# Nanobody variants against a Streptomyces NIPSNAP domain-containing protein

The target is a NIPSNAP domain-containing protein from Streptomyces.

Target sequence: MTENGTPKLPYTEGSVWSLQFIQVKPGATSKYLDHLRGTWTPLMEEAKRQGVLTGYRILMGPPSGADDWNVLLVVEVPNMSSLDGYGQKIAAIEAGIRNGEHPTGTAELRGVLGAKLVREITLH

Starting nanobody (VHH), numbered sequentially along the chain: QLQLVESGGGLVQAGGSMRLSCAASGTIILWWMGWHRQAPGKQRELVAKIMFDATKYDDSVKGRFTISRDNTKNTVYLQMNSLKVEDTAVYYCAAATLDGDEPYYWGQGTQVTVSS

The predicted pose of the binder on its target:
């Protein structure tokens, strides 16, 4: 029981995770990874330096079927309140990176199958 | 795949108002989402976009159009006020992920016609 008589949850909440499910097109892996290195990774590193996010991951693996993802882009933030000002900070960093010579045509390299915003939990 | 469904277009008198809606089939609050438009014989151009608390507008619509988001419904709205005949176009909802430079997902488009 909590202080207010509310039933205690069987878990505690942790970080918020943004999961982006990517299907890289056949033969496009090297180009897509180079694109991430030139655009996405610098954005994530600067956002981490500014404290907008706590971590990021690029996960790669064989798809379970023809319509499955093979790259997962992961961003961690500590809680929902840490998203205050998120959009403005990300937009400013993105604008700085986009002034560089970045390749266009990302849609020719991969599909985005979807995304989820999830919360880490720890069971008691 | 993410699906974007526009609604709210139609015919309106110059000086009038109209609200467009775009419902997304998934959680996309950390993505750029917004509206582009294409007038007859012209290229598709950005109108407005939003990512969480950040917005960006084309100069031609600043002060007249307002983009907003209802995160509980995964829906983005474009409130268009003080409409001009020059705003006549097909309006497309679009979404872009941060790993890309351009919109990847597009809605089917909705016609907005502003009569004099």
């Amino acid at each position: 029981m909590t202080e207010n008589g509310t039933p205690k949850l069987p878990y505690t909440e942790g970080s918020v995770w943004s999961l982006q499910f990517i299907q890289v097109k056949p033969g496009a892996t090297s180009k897509y990874l180079d694109h991430l290195r030139g655009t996405w990774t610098p954005l994530m590193e600067e956002a981490k330096r500014q404290g907008v996010l706590t971590g990021y991951r690029i996960l790669m693996g064989p798809p379970s079927g023809a319509d499955d993802w093979n790259v997962l882009l992961v961003v961690e933030v500590p809680n929902m309140s840490s998203l205050d000002g998120y959009g403005q900070k990300i937009a400013a960093i993105e604008a700085g990176i986009r002034n560089g010579e970045h390749p266009t045509g990302t849609a020719e390299l991969r599909g985005v199958l979807g995304a989820k915003l999830v919360r880490e939990i720890t069971l008691h | 795949q993410l699906q974007l469904v526009e609604s709210g277009g139609g015919l309106v008198q110059a000086g009038g108002s109209m609200r467009l809606s775009c419902a997304a089939s998934g959680t996309i609050i950390l993505w750029w989402m917004g509206w582009h438009r294409q007038a007859p014989g012209k290229q598709r151009e950005l109108v407005a976009k939003i990512m969480f608390d950040a917005t960006k507008y084309d100069d031609s619509v600043k002060g007249r159009f307002t983009i907003s988001r209802d995160n509980t419904k995964n829906t983005v709205y474009l409130q268009m006020n003080s409409l001009k005949v020059e705003d006549t176009a097909v309006y497309y909802c679009a979404a872009a992920t941060l790993d890309g430079d351009e919109p990847y997902y597009w809605g089917q488009g909705t016609q907005v016609t502003v009569s004099s």

Every structure and every effect on binding described here is predicted by computation, not measured.

## Round 1: p.Met51Gln

With p.Met51Gln in CDR2, predicted affinity decreases sharply relative to the starting design, which remains the parent, meaning the best design so far. The binder's Met51 rests against Ile90 in a target helix. Glutamine is similar in length but ends in a polar amide, probably a poor partner for that hydrocarbon side chain. The variant cannot be placed reliably on the target, so its own contacts are unknown.

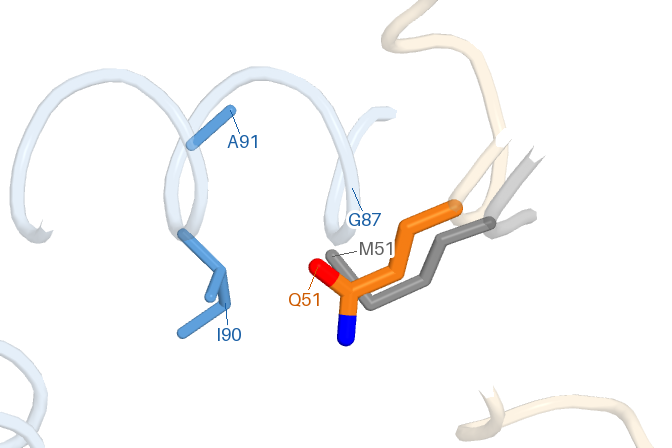
Close-up of p.Met51Gln, with the old side chain in gray, the new one in orange, and target Gly87, Ile90 and Ala91 in blue. Throughout, dashed lines are the polar contacts of just the one model drawn; only those that persist from model to model count as bonds in the text.

## Round 2: p.Gly100Ala and p.Tyr104Gln

The CDR3 pair p.Gly100Ala and p.Tyr104Gln is computed to be unfavorable and is not kept. Gly100 only grazes target His35, Thr106 and Arg110, whereas alanine settles against Thr106. Tyr104 lies across target Ala107, Arg110, Gly111 and Val112, and glutamine lets go of Gly111 and Val112. Losing the hydrophobic contact with Val112 is a plausible cost, although the two mutations cannot be separated.

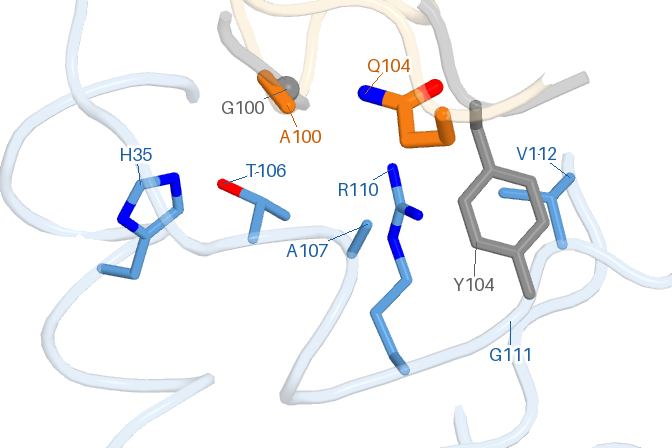
Mutations p.Tyr104Gln and p.Gly100Ala beside target His35, Thr106, Ala107, Arg110 and Val112.

## Round 3: p.Asp53Arg and p.Leu98Val

Together, p.Asp53Arg in CDR2 and p.Leu98Val in CDR3 are predicted to be very harmful, and the parent stands. Asp53 hydrogen-bonds to the target backbone at Gly85, Gly87 and Gln88, while Leu98 meets the target's helical Leu43 and Ile90. Arginine cannot replace a carboxylate as a hydrogen-bond acceptor, and valine has less reach than leucine. Either could be responsible, and there is no dependable model of the complex to distinguish them.

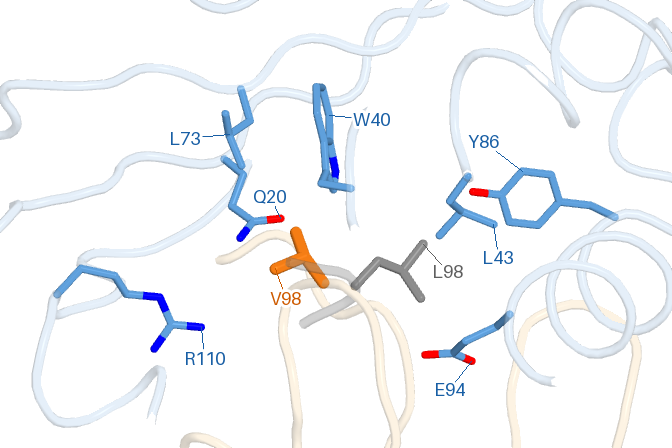
Mutation p.Leu98Val, overlaid on the parent's pose, with target Trp40, Leu43, Leu73 and Tyr86.

## Round 4: p.Thr27Val and p.Thr97Asp

Combining p.Thr27Val in CDR1 with p.Thr97Asp in CDR3 decreases predicted affinity greatly, and both are dropped. Thr27 touches target Leu117. Thr97 sits against the target's strand residues Gln20 and Val112 and hydrogen-bonds to Arg110. Aspartate might pair with that arginine, but burying a charge beside Val112 could cost more than it returns. This is conjecture, since the variant's placement is uncertain and Val27 may contribute.

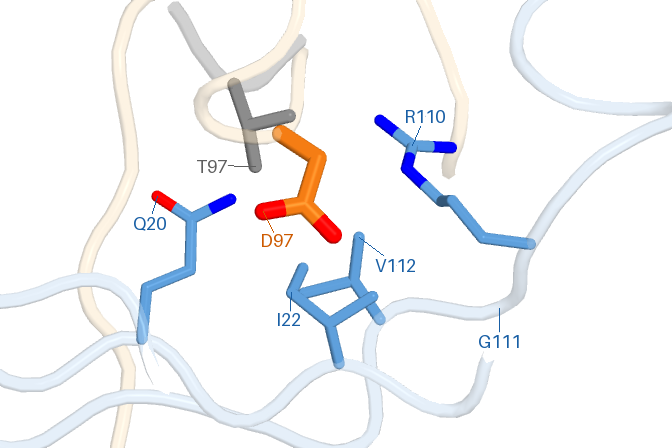
Mutation p.Thr97Asp, superimposed on the parent's pose, near target Gln20, Ile22, Arg110 and Val112.

## Round 5: p.Gly100Tyr

On its own, p.Gly100Tyr is computed to be strongly unfavorable, so glycine stays. Gly100 makes only glancing contact with target His35, Thr106 and Arg110, and the tyrosine variant finds no convincing bound arrangement. CDR3 may lack room for a ring here, or it may need a backbone conformation that glycine adopts most easily.

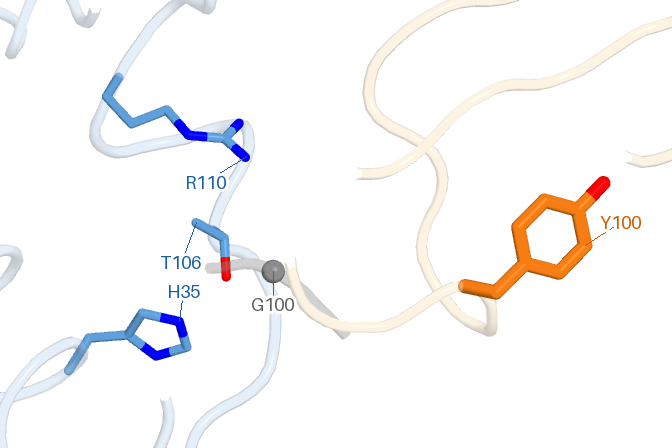
Mutation p.Gly100Tyr, laid onto the parent's pose, with target His35, Thr106 and Arg110.

## Round 6: p.Trp32Tyr and p.Tyr104Asn

The combination of p.Trp32Tyr in CDR1 and p.Tyr104Asn in CDR3 is predicted to be harmless, but it offers no clear gain and is not adopted. Tyr32 preserves tryptophan's hydrogen bond to target Glu94 while losing its contact with Ala91. Asn104 gives up target Ala107, Arg110 and Gly111 but holds Val112. Elsewhere, binder Trp31 parts from target Gln20. The lost contacts appear dispensable, unless opposing effects cancel.

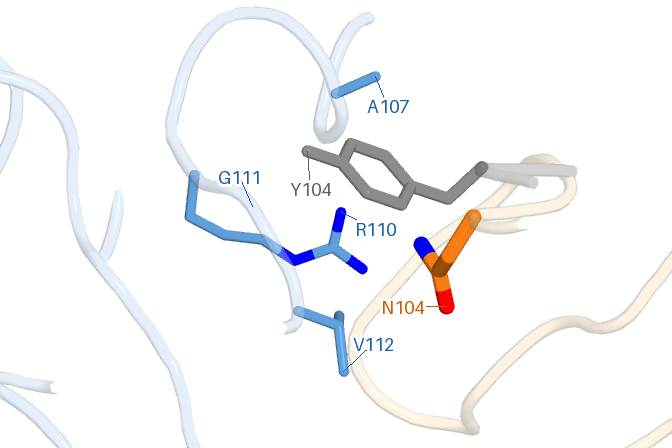
Mutation p.Tyr104Asn alongside target Ala107, Arg110, Gly111 and Val112.

## Round 7: p.Ala54Val and p.Leu98Met

With p.Ala54Val in CDR2 and p.Leu98Met in CDR3, predicted affinity decreases steeply, leaving the parent unchanged. Ala54 lies against target Gly87 and Gln88, where a branched valine may crowd the helix. Methionine remains hydrophobic but may not reproduce the fit of Leu98 against target Leu43 and Ile90. The modelled complex is too uncertain to support either explanation over the other.

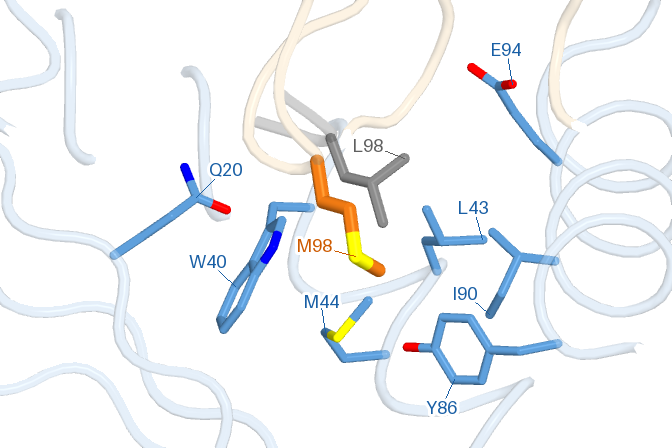
Mutation p.Leu98Met among target Trp40, Leu43, Met44, Tyr86 and Ile90.

## Round 8: p.Leu30Ile and p.Leu98Tyr

Mutations p.Leu30Ile in CDR1 and p.Leu98Tyr in CDR3 are jointly predicted to be highly harmful, and neither is retained. In the parent, Leu30 leans on target Tyr86, and Leu98 on target Leu43 and Ile90. Isoleucine moves a branch toward the backbone, while tyrosine brings bulk and a hydroxyl into a nonpolar contact. Poor fit is a reasonable inference, though no trustworthy pose is available to show it.

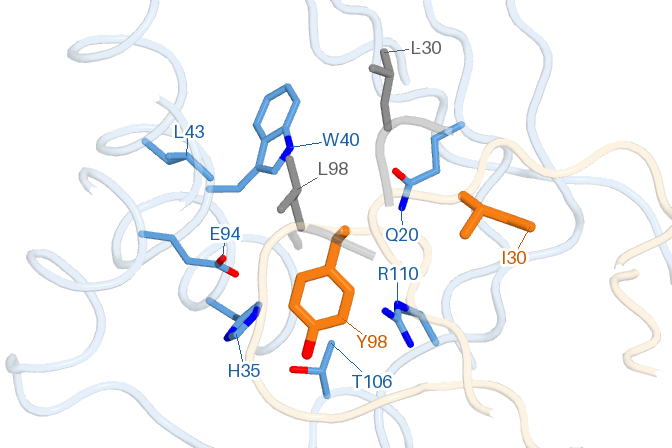
Mutations p.Leu98Tyr and p.Leu30Ile, overlaid on the parent's pose, with target Gln20, Trp40, Leu43 and Glu94.

## Round 9: p.Gly100His and p.Asp101Thr

The adjacent CDR3 mutations p.Gly100His and p.Asp101Thr are computed to be very unfavorable and are discarded. Gly100 has little direct contact, and Asp101 merely brushes target Arg98, His102, Pro103, Thr104 and Thr106. The variant has no well-defined binding mode. As with tyrosine, a ring at binder position 100 may disturb the loop, although a cost from Thr101 cannot be excluded.

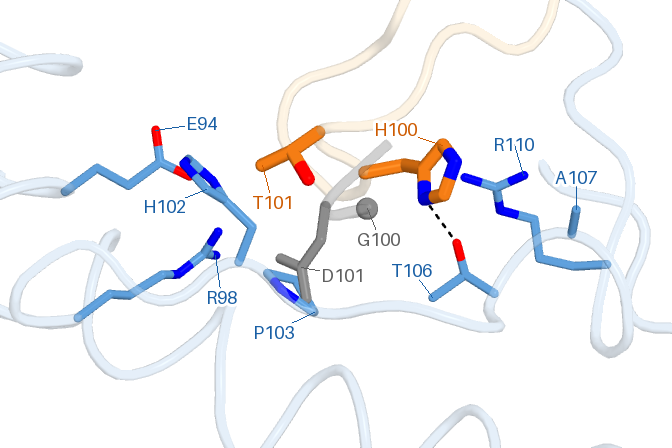
Mutations p.Asp101Thr and p.Gly100His near target Arg98, His102, Pro103, Thr106 and Arg110.

## Round 10: p.Trp31Ile

The single CDR1 mutation p.Trp31Ile decreases predicted affinity by a wide margin, and the parent is kept. Trp31 spans Gln20, Val112 and Ala115 on the target's strands, whereas the isoleucine variant cannot be positioned with confidence. Branching next to the backbone may suit this part of CDR1 poorly, but the contacts do not establish the cause.

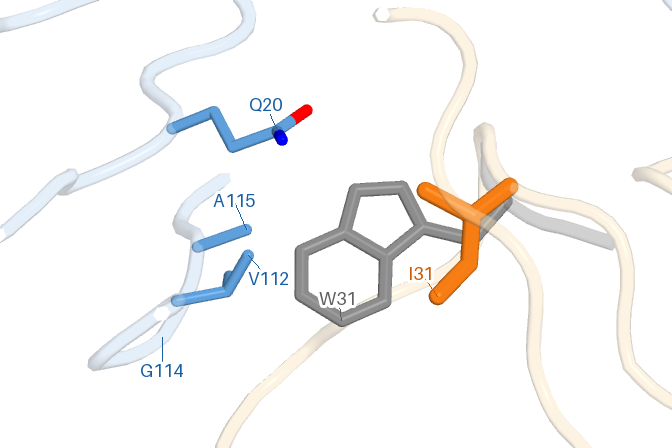
Mutation p.Trp31Ile facing target Gln20, Val112, Gly114 and Ala115.

## Round 11: p.Trp31Met and p.Tyr104Asp

With p.Trp31Met and p.Tyr104Asp, predicted affinity increases, and this variant becomes the parent. Asp104 exchanges tyrosine's broad contact for a salt bridge to target Arg110 while still touching Val112. Met31 only skims target Ala115, so tryptophan's larger footprint is evidently not essential in this background. Flexible, unbranched methionine may be accommodated where isoleucine is not. The gain cannot be assigned to either mutation alone.

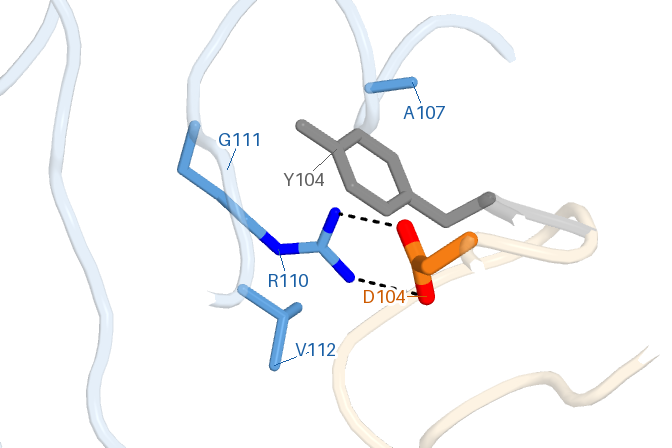
Mutation p.Tyr104Asp with target Ala107, Arg110, Gly111 and Val112.

## Round 12: p.Ile29Tyr and p.Asp104Met

Pairing p.Ile29Tyr in CDR1 with p.Asp104Met is predicted to be severely harmful, so the round 11 parent stands. Ile29 contacts target Met80 and Leu117 in that parent, and tyrosine retains only Leu117. Met104 lies along target Ala107, Arg110 and Gly111, without the salt bridge or the Val112 contact. These losses may outweigh new hydrogen bonds from the binder's Asp53 backbone to target Gln88 and from binder Glu102 to the target's Gly105 backbone.

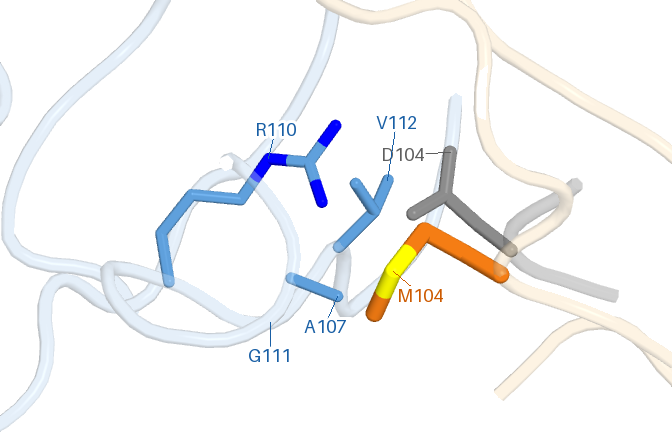
Mutation p.Asp104Met beside target Ala107, Arg110, Gly111 and Val112.

## Round 13: p.Thr97Ile

In CDR3, p.Thr97Ile is computed to be unfavorable and is not carried forward. Isoleucine preserves the contacts with target Gln20 and Val112 but has no hydroxyl, and the hydrogen bond to Arg110 disappears. Binder Phe52 also loses touch with target Gly87, as does binder Asp99 with target Leu73. The missing polar bond and the extra bulk are both plausible causes.

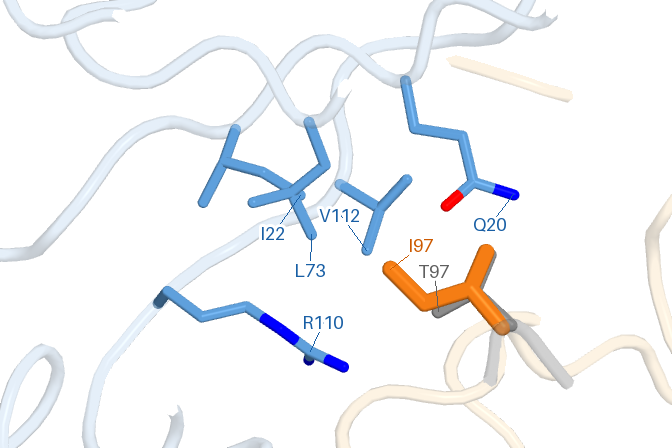
Mutation p.Thr97Ile among target Gln20, Ile22, Leu73, Arg110 and Val112.

## Round 14: p.Leu98Phe

Mutation p.Leu98Phe produces a large decrease in predicted affinity, and leucine is retained. Leu98 nestles against target Leu43 in the parent, while the phenylalanine variant yields no credible complex. Because this mutation is made alone, it shows that hydrophobicity is not sufficient here. Together with the paired valine, methionine and tyrosine variants, it suggests a site that selects for leucine's size and shape.

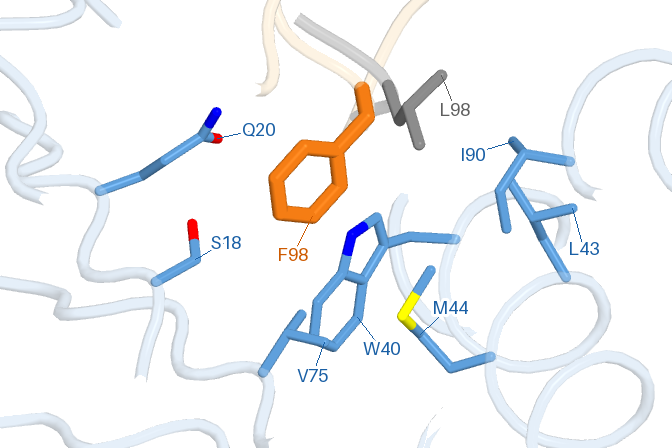
Mutation p.Leu98Phe with target Trp40, Leu43, Met44, Val75 and Ile90.

## Round 15: p.Asp104Val

The CDR3 mutation p.Asp104Val is predicted to be helpful and enters the parent. Valine keeps the contact with target Val112 but forfeits the salt bridge to Arg110, and the backbone of binder Asp99 loses its hydrogen bond to target His35. No new contact explains the gain. A small nonpolar side chain may simply match Val112 better, while an exposed salt bridge often returns little once the cost of shedding water is paid.

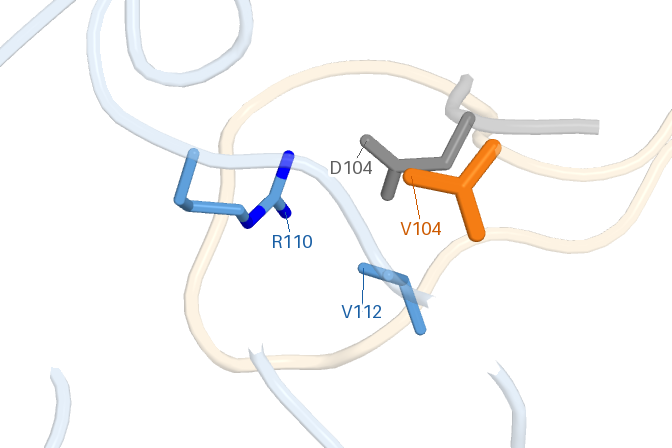
Mutation p.Asp104Val next to target Arg110 and Val112.

## Round 16: p.Ile29Met and p.Phe52Leu

Together, p.Ile29Met in CDR1 and p.Phe52Leu in CDR2 are computed to be favorable, and both are carried forward. Met29 keeps target Leu117 but not Met80. Leu52 meets target Tyr86, where phenylalanine meets Leu83 and Gly87. Binder Asp53 gains a close contact with target Gly87 and loses its hydrogen bond to the Gly85 backbone, while binder Thr27 leaves target Leu117. CDR2 may sit better against the helix, but this mixed exchange singles out neither mutation.

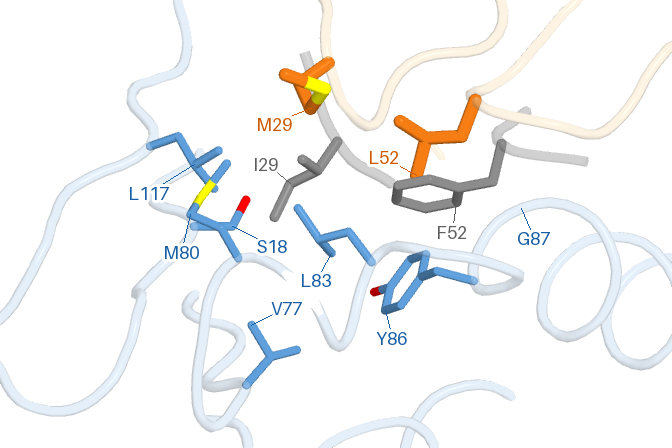
Mutations p.Phe52Leu and p.Ile29Met with target Met80, Leu83, Tyr86, Gly87 and Leu117.

## Round 17: p.Met29Leu and p.Val104Asp

When p.Met29Leu accompanies p.Val104Asp, predicted affinity decreases, and the round 16 parent remains. Leu29 touches target Leu117, as methionine does. Asp104 restores the salt bridge to target Arg110 but loses Val112, and the backbone of binder Asp99 again bonds to target His35. The outcome agrees with the preference for valine over aspartate in round 15, though Leu29 may share the responsibility.

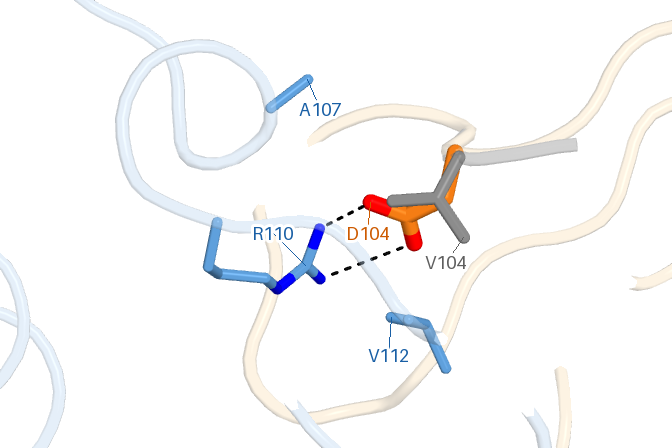
Mutation p.Val104Asp near target Ala107, Arg110 and Val112.

## Round 18: p.Glu102Arg

The CDR3 charge reversal p.Glu102Arg is predicted to be harmful and is set aside. Glu102 scarcely reaches target Gly105, and arginine finds no lasting partner. The neighbouring binder residue Asp101, however, loses its contact with target Thr104 and its hydrogen bonds to the backbone of Gly105 and Thr106. The cost therefore seems indirect, and a regained bond between binder Asp99 and target His35 does not offset it.

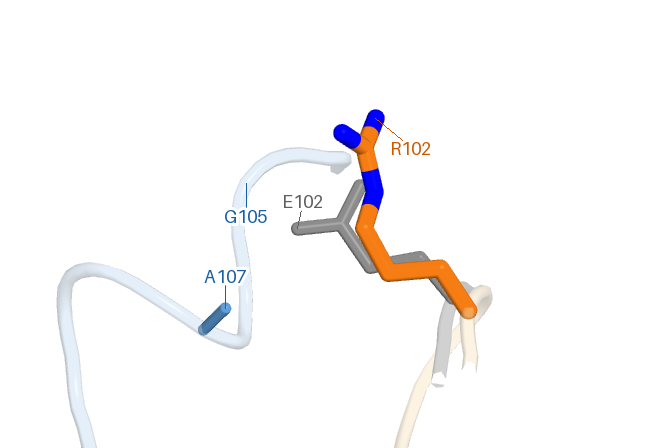
Mutation p.Glu102Arg with target Gly105 and Ala107.

## Round 19: p.Thr97Leu

With p.Thr97Leu, predicted affinity decreases, so threonine stays. Like isoleucine, leucine keeps target Gln20 and Val112 but loses the hydrogen bond to Arg110. Binder Asp99 loses its bond to target Gln20 and its contact with Leu73, though its backbone regains His35. Binder Gly100 no longer bonds to target Arg98, and binder Asp101 bonds to target His102 but approaches the like-charged Glu94. Threonine thus appears to help hold CDR3 in position.

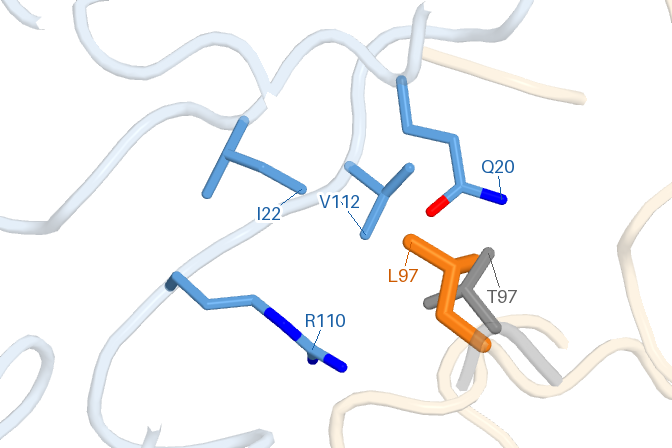
Mutation p.Thr97Leu beside target Gln20, Ile22, Arg110 and Val112.

## The highest-ranked design

The round 16 variant ranks highest, with predicted affinity greatly increased over the starting design. It differs from that design by p.Ile29Met, p.Trp31Met, p.Phe52Leu and p.Tyr104Val, and its interface is modelled with confidence.

Final sequence: QLQLVESGGGLVQAGGSMRLSCAASGTIMLMWMGWHRQAPGKQRELVAKIMLDATKYDDSVKGRFTISRDNTKNTVYLQMNSLKVEDTAVYYCAAATLDGDEPVYWGQGTQVTVSS

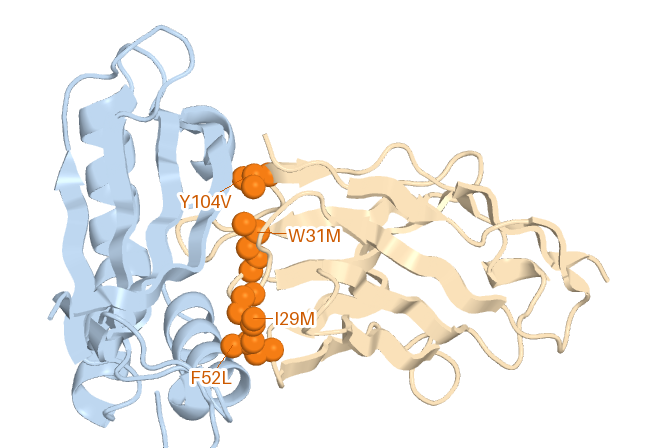
The whole final complex, with the target in pale blue, the binder in pale orange, and side chains that differ from the start as orange spheres.

## What the predictions favor against this target

CDR3 carries much of the modelled interface. The predictions favor a small hydrogen-bonding threonine at binder position 97 for target Arg110, leucine at 98 against target Leu43 and Ile90, and glycine at 100. Binder Asp99 forms a salt bridge with target Arg110, hydrogen-bonds to Gln20 and Tyr32, and lies against Trp40 and Leu73, while binder Tyr105 holds target Val112. Neither is varied, so their importance is inferred from contacts alone. At binder position 104, compact nonpolar valine is preferred to aspartate. Every modelled variant there that keeps target Val112 matches or exceeds its parent, and every one that loses it falls behind, although most carry a second mutation.

In the other binder loops, the favored design places methionine at 29 on target Leu117, leucines at 30 and 52 on target Tyr86, and methionine at 51 on target Ile90. Binder Asp53 and the small Ala54 meet the target helix at Gly87 and Gln88. At binder position 32, either tryptophan or tyrosine can donate a hydrogen bond to target Glu94.

Single mutations in the binder argue against glutamine at 51, isoleucine at 31, larger aliphatic residues at 97, aromatic rings at 98 or 100, and arginine at 102. Overall, the predictions favor well-fitted aliphatic side chains and an undisturbed CDR3 over added bulk or an extra salt bridge.